The target was FliS from the Terrabacteria group, a chaperone involved in flagellin export. The site was a broad, mostly helical surface, with hydrophobic patches bordered by charged side chains.

Target sequence: MNPYLKQYRQTQIDTAPKEQILLMLYDGAVRFLNQAKAGFAEKNIEKIHNNIVKVQNIITEFESTLDMKTGGEFAQNLFALYEYINNQLLLANIKKREECLDEALKHMTELRDTWRQAVKQFKAAGHSLDENDMDHYNSRVSTSEPDDEDNEDDDKMGEYI

Starting 90-residue minibinder: QSEEYYDELLRDARRKLISLSSYQAPAVLKKQFPSLEEFLAEFVAELADDDDEDEEAFLALFDEDDDDEDDREFRRDLLELFRRARAARQ

In silico complex, binder last:
Amino acid sequence: MNPYLKQYRQTQIDTAPKEQILLMLYDGAVRFLNQAKAGFAEKNIEKIHNNIVKVQNIITEFESTLDMKTGGEFAQNLFALYEYINNQLLLANIKKREECLDEALKHMTELRDTWRQAVKQFKAAGHSLDENDMDHYNSRVSTSEPDDEDNEDDDKMGEYI
Amino acid sequence: QSEEYYDELLRDARRKLISLSSYQAPAVLKKQFPSLEEFLAEFVAELADDDDEDEEAFLALFDEDDDDEDDREFRRDLLELFRRARAARQ
């Protein structure tokens, strides 16, 4: 086992909400893109390369983990966007085309902002992630009292896209 | 494909994302991104192996101001992972 994965389990990152992990990875990607852009201004080829590679690693993970079988058109559109962003990053890195970096930065920033808005809207609606049907709990917010029905299913009514 | 095509694709994806937040955005995340936790841990370890990544740069990845206790705890766990990975490099 990779020793860092062992430390990961000891720190219990597994309990963190996925939306927070996703947002932090997007924030990291946007930060690395801005650092690569600073590398263009500094004419620092190593800074451009190192930061672009970090972004590509994040995007490649997003692509490889997308559930294309059940995610429908949404997953297909995200995959196409990630492929486009990766190609722009390749051109920015290999051919030193800063406009390609700007295009990647634009799309990543907008995707991040949209995920952030979606998460904020969900939280503002008063739903807890564990209350609504993320696990076996039925939300009690939709009824005036619990019906003594213990639902242990992780079945969910809107889990499709 | 043109930049205009991808701009339209982005707008469609954003519209669908906002629509999902009205239903089951966390369930979609769980289904769409099943292994983010393992990736994040490996990614943090790789950052710690880079001499050009100090703690200040690493902390900048955590965007701000979350008063949520879970977010603060998560940020602390990642920083601890980074520190342990860097120390083990020596």

Nothing here was measured experimentally: both structures and binding effects were computed. Each trial was made on, and compared with, the best design up to that point, called the baseline.

Trial 1, p.Leu10Met, left predicted binding essentially unchanged and was not kept. In the binder's first helix, methionine met the same target residues as leucine: Leu81, His107, Glu110 and Leu111. This patch apparently accepted either hydrophobic side chain. Binder Arg14 lost its salt bridge to target Glu110 without an evident net cost.

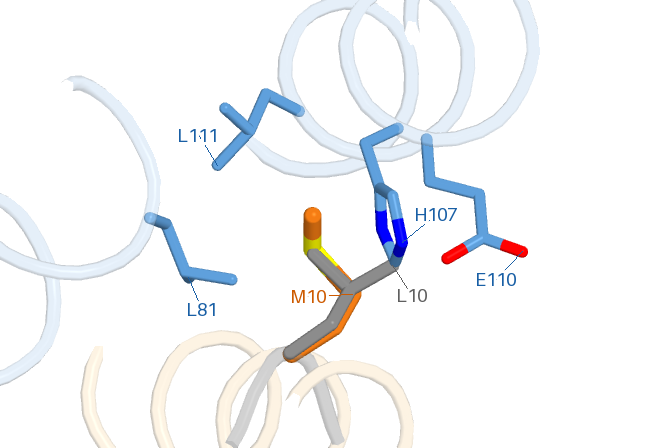
p.Leu10Met beside target Leu81, His107, Glu110 and Leu111, with the old side chain gray, the new one orange and target residues blue. These views use one predicted model apiece and draw its polar contacts as dashes; the text follows the consensus of the predictions, so the two can differ.

Trial 2, p.Arg14Ile/p.Lys16Ile/p.Phe43Glu, ranked far worse. Binder Arg14 and Lys16 had formed salt bridges with target Glu110 and Glu73, while Phe43, in the binder's third helix, had rested on target Leu25, Phe32 and Ile58. The mutant could not be placed reliably. Removing charge pairs and putting a carboxylate against a hydrophobic patch were both plausible causes.

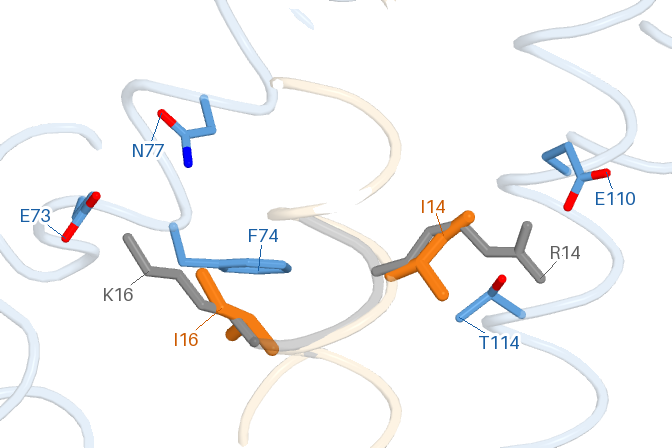
p.Arg14Ile/p.Lys16Ile with target Glu73, Phe74, Asn77, Glu110 and Thr114.

In trial 3, p.Ala45Leu ranked about the same, so the baseline stayed. Neither side chain at this third-helix position touched the target consistently, which may explain why extra hydrophobic bulk brought no benefit, although the binder shifted.

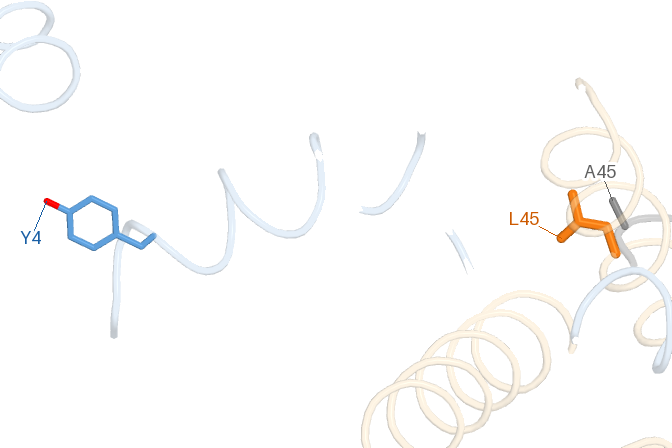
p.Ala45Leu with target Tyr4.

Trial 4, p.Leu36Ala/p.Glu53Phe, was predicted to bind far better and became the baseline. Leu36, in the binder's third helix, had contacted target Ile21, Leu22 and Phe62; after the binder repositioned, alanine met target Ile13 instead. Binder loop position 53 traded a salt bridge with target Lys54 for a glancing contact with target Arg31. Meanwhile, binder Phe33 gained target Ile21 and Leu25. The smaller residue may have let this ring settle in, but neither mutation was tested alone.

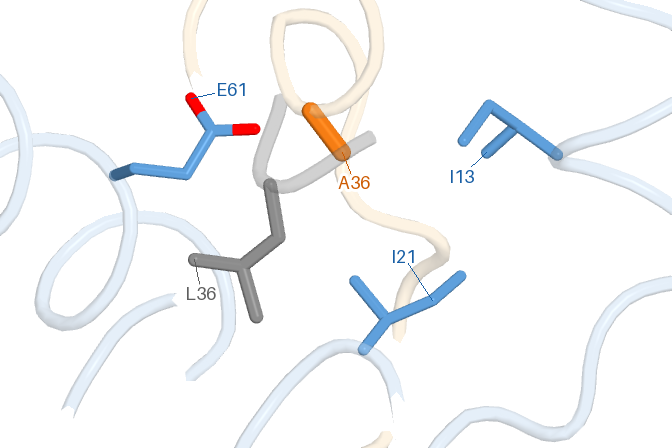
p.Leu36Ala with target Ile13, Ile21 and Glu61, the old binder overlaid on the new pose.

With p.Leu9Ile/p.Leu20Ile in trial 5, predicted binding was reduced. Binder position 9 kept target Asn77 but lost target Leu81, and binder loop position 20 lost target Phe74. Isoleucine branches closer to the backbone than leucine, so shape probably mattered at one or both positions.

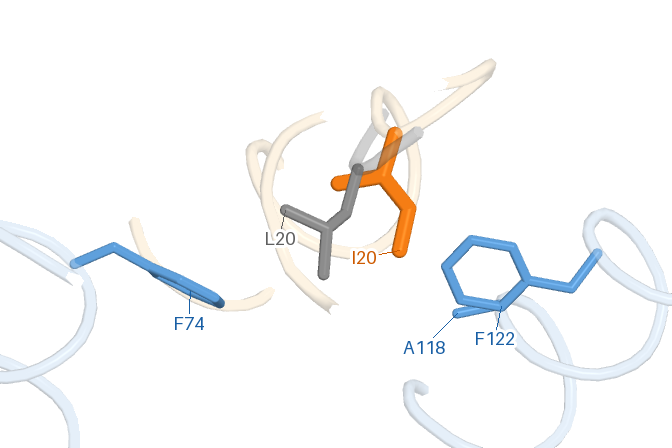
p.Leu20Ile with target Phe74, Ala118 and Phe122.

Trial 6, p.Arg14Met/p.Leu47Gln/p.Asp50Asn, was computed to be strongly unfavorable. Binder Arg14 had paired with target Glu110 and hydrogen-bonded to target Thr114. Binder Leu47 had lain against target Arg31, which also formed a salt bridge with binder Asp50. No trustworthy arrangement emerged for the mutant, so blaming the lost charges or the more polar glutamine remained conjecture.

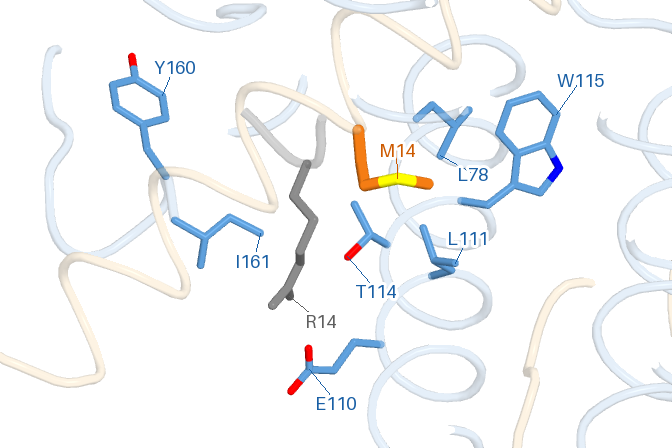
p.Arg14Met with target residues including Glu110, Leu111, Thr114 and Trp115.

In trial 7, p.Pro34Glu had a large negative predicted effect. The binder's loop proline had sat against target Glu61, whereas glutamate only grazed it. The binder moved, and its Phe33 lost target Leu25. Repulsion between carboxylates, loss of proline's backbone rigidity, or both could have been responsible.

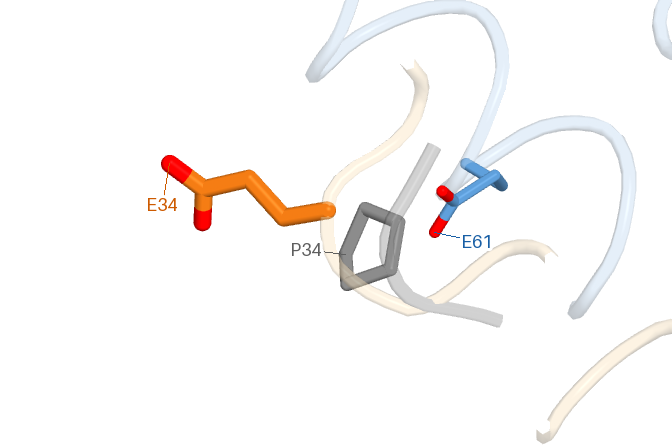
p.Pro34Glu with target Glu61.

Trial 8, p.Asp77Phe, ranked better and was carried forward. In the binder's fifth helix, aspartate had contacted only target Tyr8, while phenylalanine also reached target Arg9, Gln12 and Ile13. Nearby, binder Leu81 gained target Arg9. The ring probably covered the nonpolar parts of this target helix well enough to outweigh losses elsewhere, including binder Ala36's contact with target Ile13.

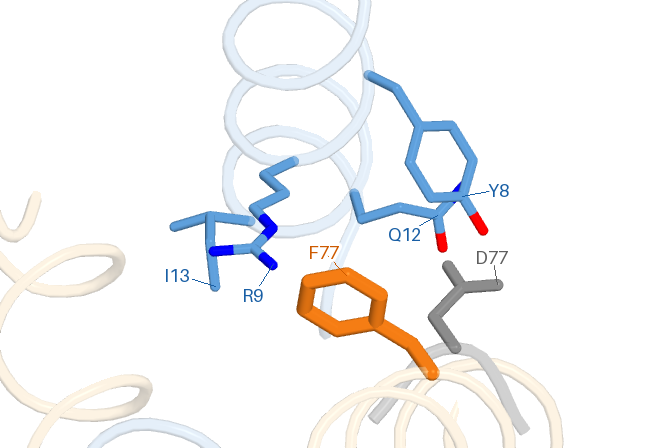
p.Asp77Phe with target Tyr8, Arg9, Gln12 and Ile13.

Trial 9 introduced p.Glu4Lys/p.Gln24Glu/p.Leu29Phe, and predicted binding improved, making this the baseline. Binder positions 4 and 24 had no persistent target contacts before or after. In a binder loop, Leu29 had touched target Leu22 and Leu129. Phenylalanine nestled among target Leu22, Phe62, Thr65, Leu66 and Trp115, with its backbone hydrogen-bonded to target Lys18. Fuller occupation of this largely hydrophobic pocket was the likeliest explanation, though the accompanying charge changes could have contributed.

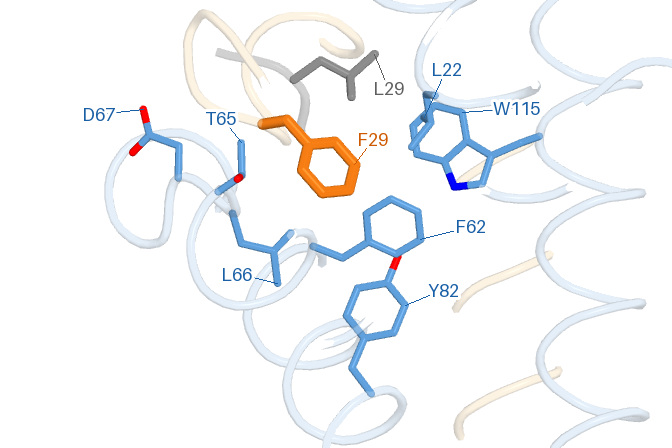
p.Leu29Phe with target residues including Leu22, Phe62, Leu66 and Trp115, the old binder overlaid on the new pose.

Trial 10, p.Tyr23Glu/p.Asp71Ile/p.Leu81Val, was predicted to bind far worse. Binder position 23 stayed out of regular contact. In the binder's fifth helix, position 71 exchanged a salt bridge with target Lys123 for contacts with target Pro17 and Gln20, and the shorter Val81 missed target Arg9. The binder shifted, and its Phe29 lost target Phe62 and the hydrogen bond to target Lys18. This trial alone could not apportion the damage.

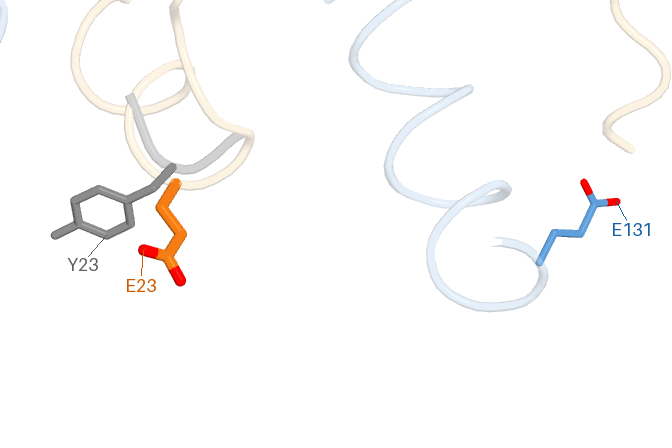
p.Tyr23Glu with target Glu131.

In trial 11, p.Ala13Ile/p.Pro26Phe ranked worse. Binder Ala13 had only brushed target Phe74 and Leu81, whereas isoleucine engaged target Asn77, Leu78 and Leu81. In the binder's second helix, position 26 lost its backbone hydrogen bond to target Lys18 but spread across target Lys18, Glu19, Leu22, Trp115 and Val119. The added contacts did not explain the decline; the lost bond or proline's shape may have mattered more.

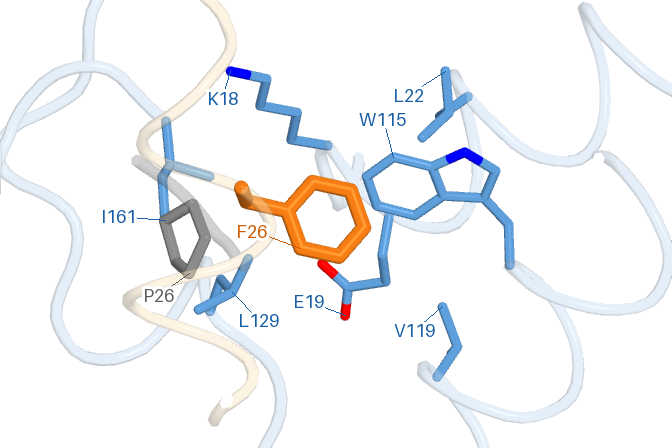
p.Pro26Phe with target residues including Lys18, Glu19, Leu22 and Trp115, the old binder overlaid on the new pose.

For p.Leu20Gly in trial 12, predicted binding was sharply reduced. Glycine gave up leucine's contact with target Phe74, and binder Arg14 lost its hydrogen bond to target Thr114. Isoleucine had also failed to hold that aromatic ring, suggesting that leucine's reach suited this spot. Glycine may additionally have loosened the loop.

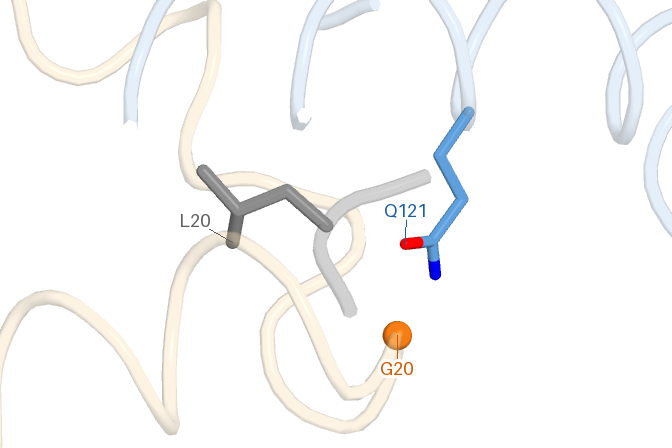
p.Leu20Gly with target Gln121, the old binder overlaid on the new pose.

Trial 13, p.Leu17Ala, was computed to be unfavorable. From the binder's first helix, leucine had spanned target Phe74, Thr114, Trp115 and Ala118. Alanine retained only the first of these, probably leaving a hydrophobic hollow underfilled.

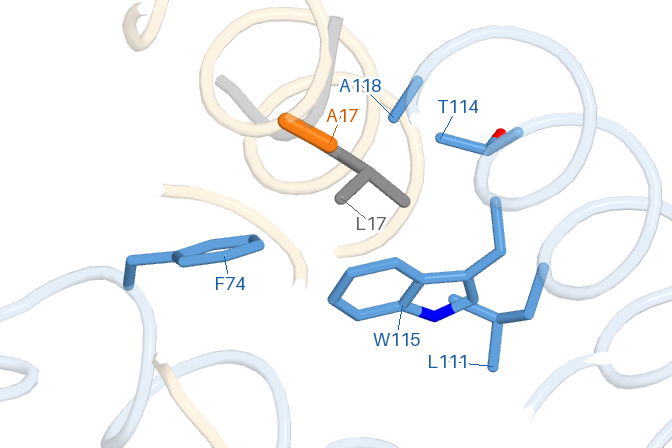
p.Leu17Ala with target Phe74, Leu111, Thr114, Trp115 and Ala118.

Trial 14, p.Leu10Met/p.Leu81Val, ranked far worse. Methionine again preserved leucine's contacts, while valine again lost target Arg9. The binder moved, breaking the backbone hydrogen bonds from its Pro26 and Phe29 to target Lys18. Valine, shorter and less suited to helices, was the likelier cause, although methionine had been tested alone only on an earlier baseline.

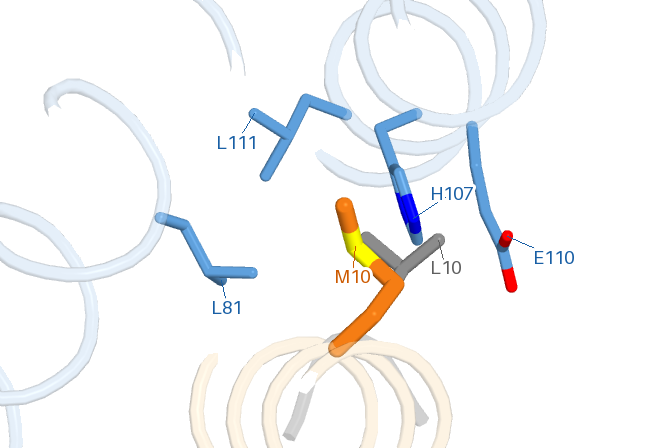
p.Leu10Met with target Leu81, His107, Glu110 and Leu111.

In trial 15, p.Tyr23Glu alone had a roughly neutral predicted effect and was not adopted. Neither residue in this binder loop held a lasting target contact, so this mutation was unlikely to explain trial 10. Binder Pro26 lost its hydrogen bond to target Lys18 here too, which argued against that loss alone explaining trial 11.

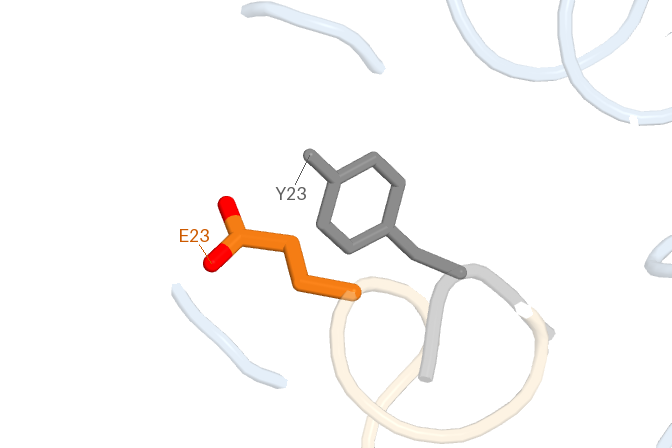
p.Tyr23Glu, the old binder overlaid on the new pose, with no target residue near enough to draw.

Trial 16 isolated p.Asp71Ile, which was predicted to bind far worse. Aspartate had formed a salt bridge with target Lys123 despite lying near the like-charged target Glu19; isoleucine merely leaned on target Gln20. The charge pair seemed more valuable than nonpolar bulk here, and this mutation could by itself have accounted for trial 10.

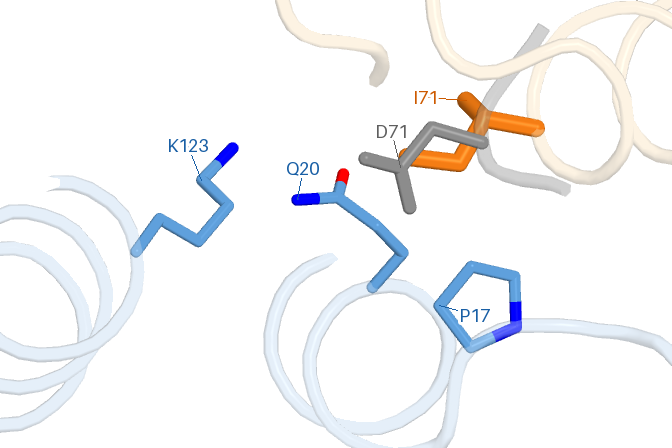
p.Asp71Ile with target Pro17, Gln20 and Lys123.

Trial 17, p.Glu42Gly/p.Asp70Glu, had a strongly negative predicted effect. Binder Glu42 had only skimmed target Phe32 and Lys54, glycine scarcely reached target Asn2, and binder position 70 kept target Pro17, so local contacts explained little. However, the binder shifted, its Glu37 losing a salt bridge to target Arg9 and its Leu40 leaving target Leu25. Glycine may have destabilized the third helix, but the mutations were not separated.

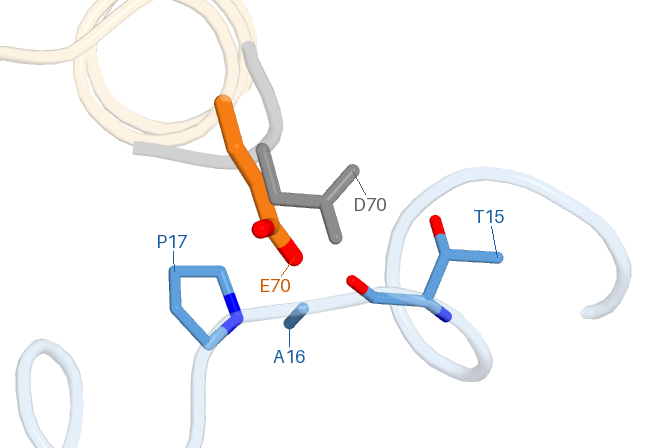
p.Asp70Glu with target Thr15, Ala16 and Pro17.

The best design was the baseline from trial 9, carrying p.Glu4Lys/p.Gln24Glu/p.Leu29Phe/p.Leu36Ala/p.Glu53Phe/p.Asp77Phe. It ranked far better than the start, and its interface was modelled with confidence.

Final sequence: QSEKYYDELLRDARRKLISLSSYEAPAVFKKQFPSAEEFLAEFVAELADDDDFDEEAFLALFDEDDDDEDDREFRRFLLELFRRARAARQ

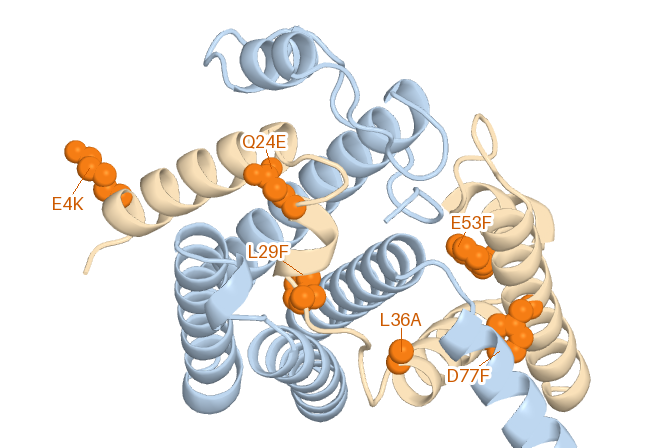
The final complex, with the target pale blue, the binder pale orange and side chains that differ from the start as orange spheres.

Overall, the predictions favored well-fitted hydrophobic side chains across several FliS patches. These were binder Leu10, Leu17 and Leu20 along the target surface containing Phe74, Leu81 and Trp115, binder Phe29 and Phe33 around target Leu22 and Phe62, and binder Phe77 against target Tyr8 to Ile13. They also favored a small residue at binder position 36, tested only alongside p.Glu53Phe, proline at 34 and probably leucine at 81. Among charges, binder Asp71 opposite target Lys123 had the clearest support, while binder Arg14 and Asp50 were changed only in combinations.

The predictions argued against shortening those leucines or swapping in side chains that branch near the backbone, placing an acid beside target Glu61, and probably introducing glycine into the third helix. Extra bulk was favored in some places, notably binder position 77, but more contact did not guarantee better predicted binding.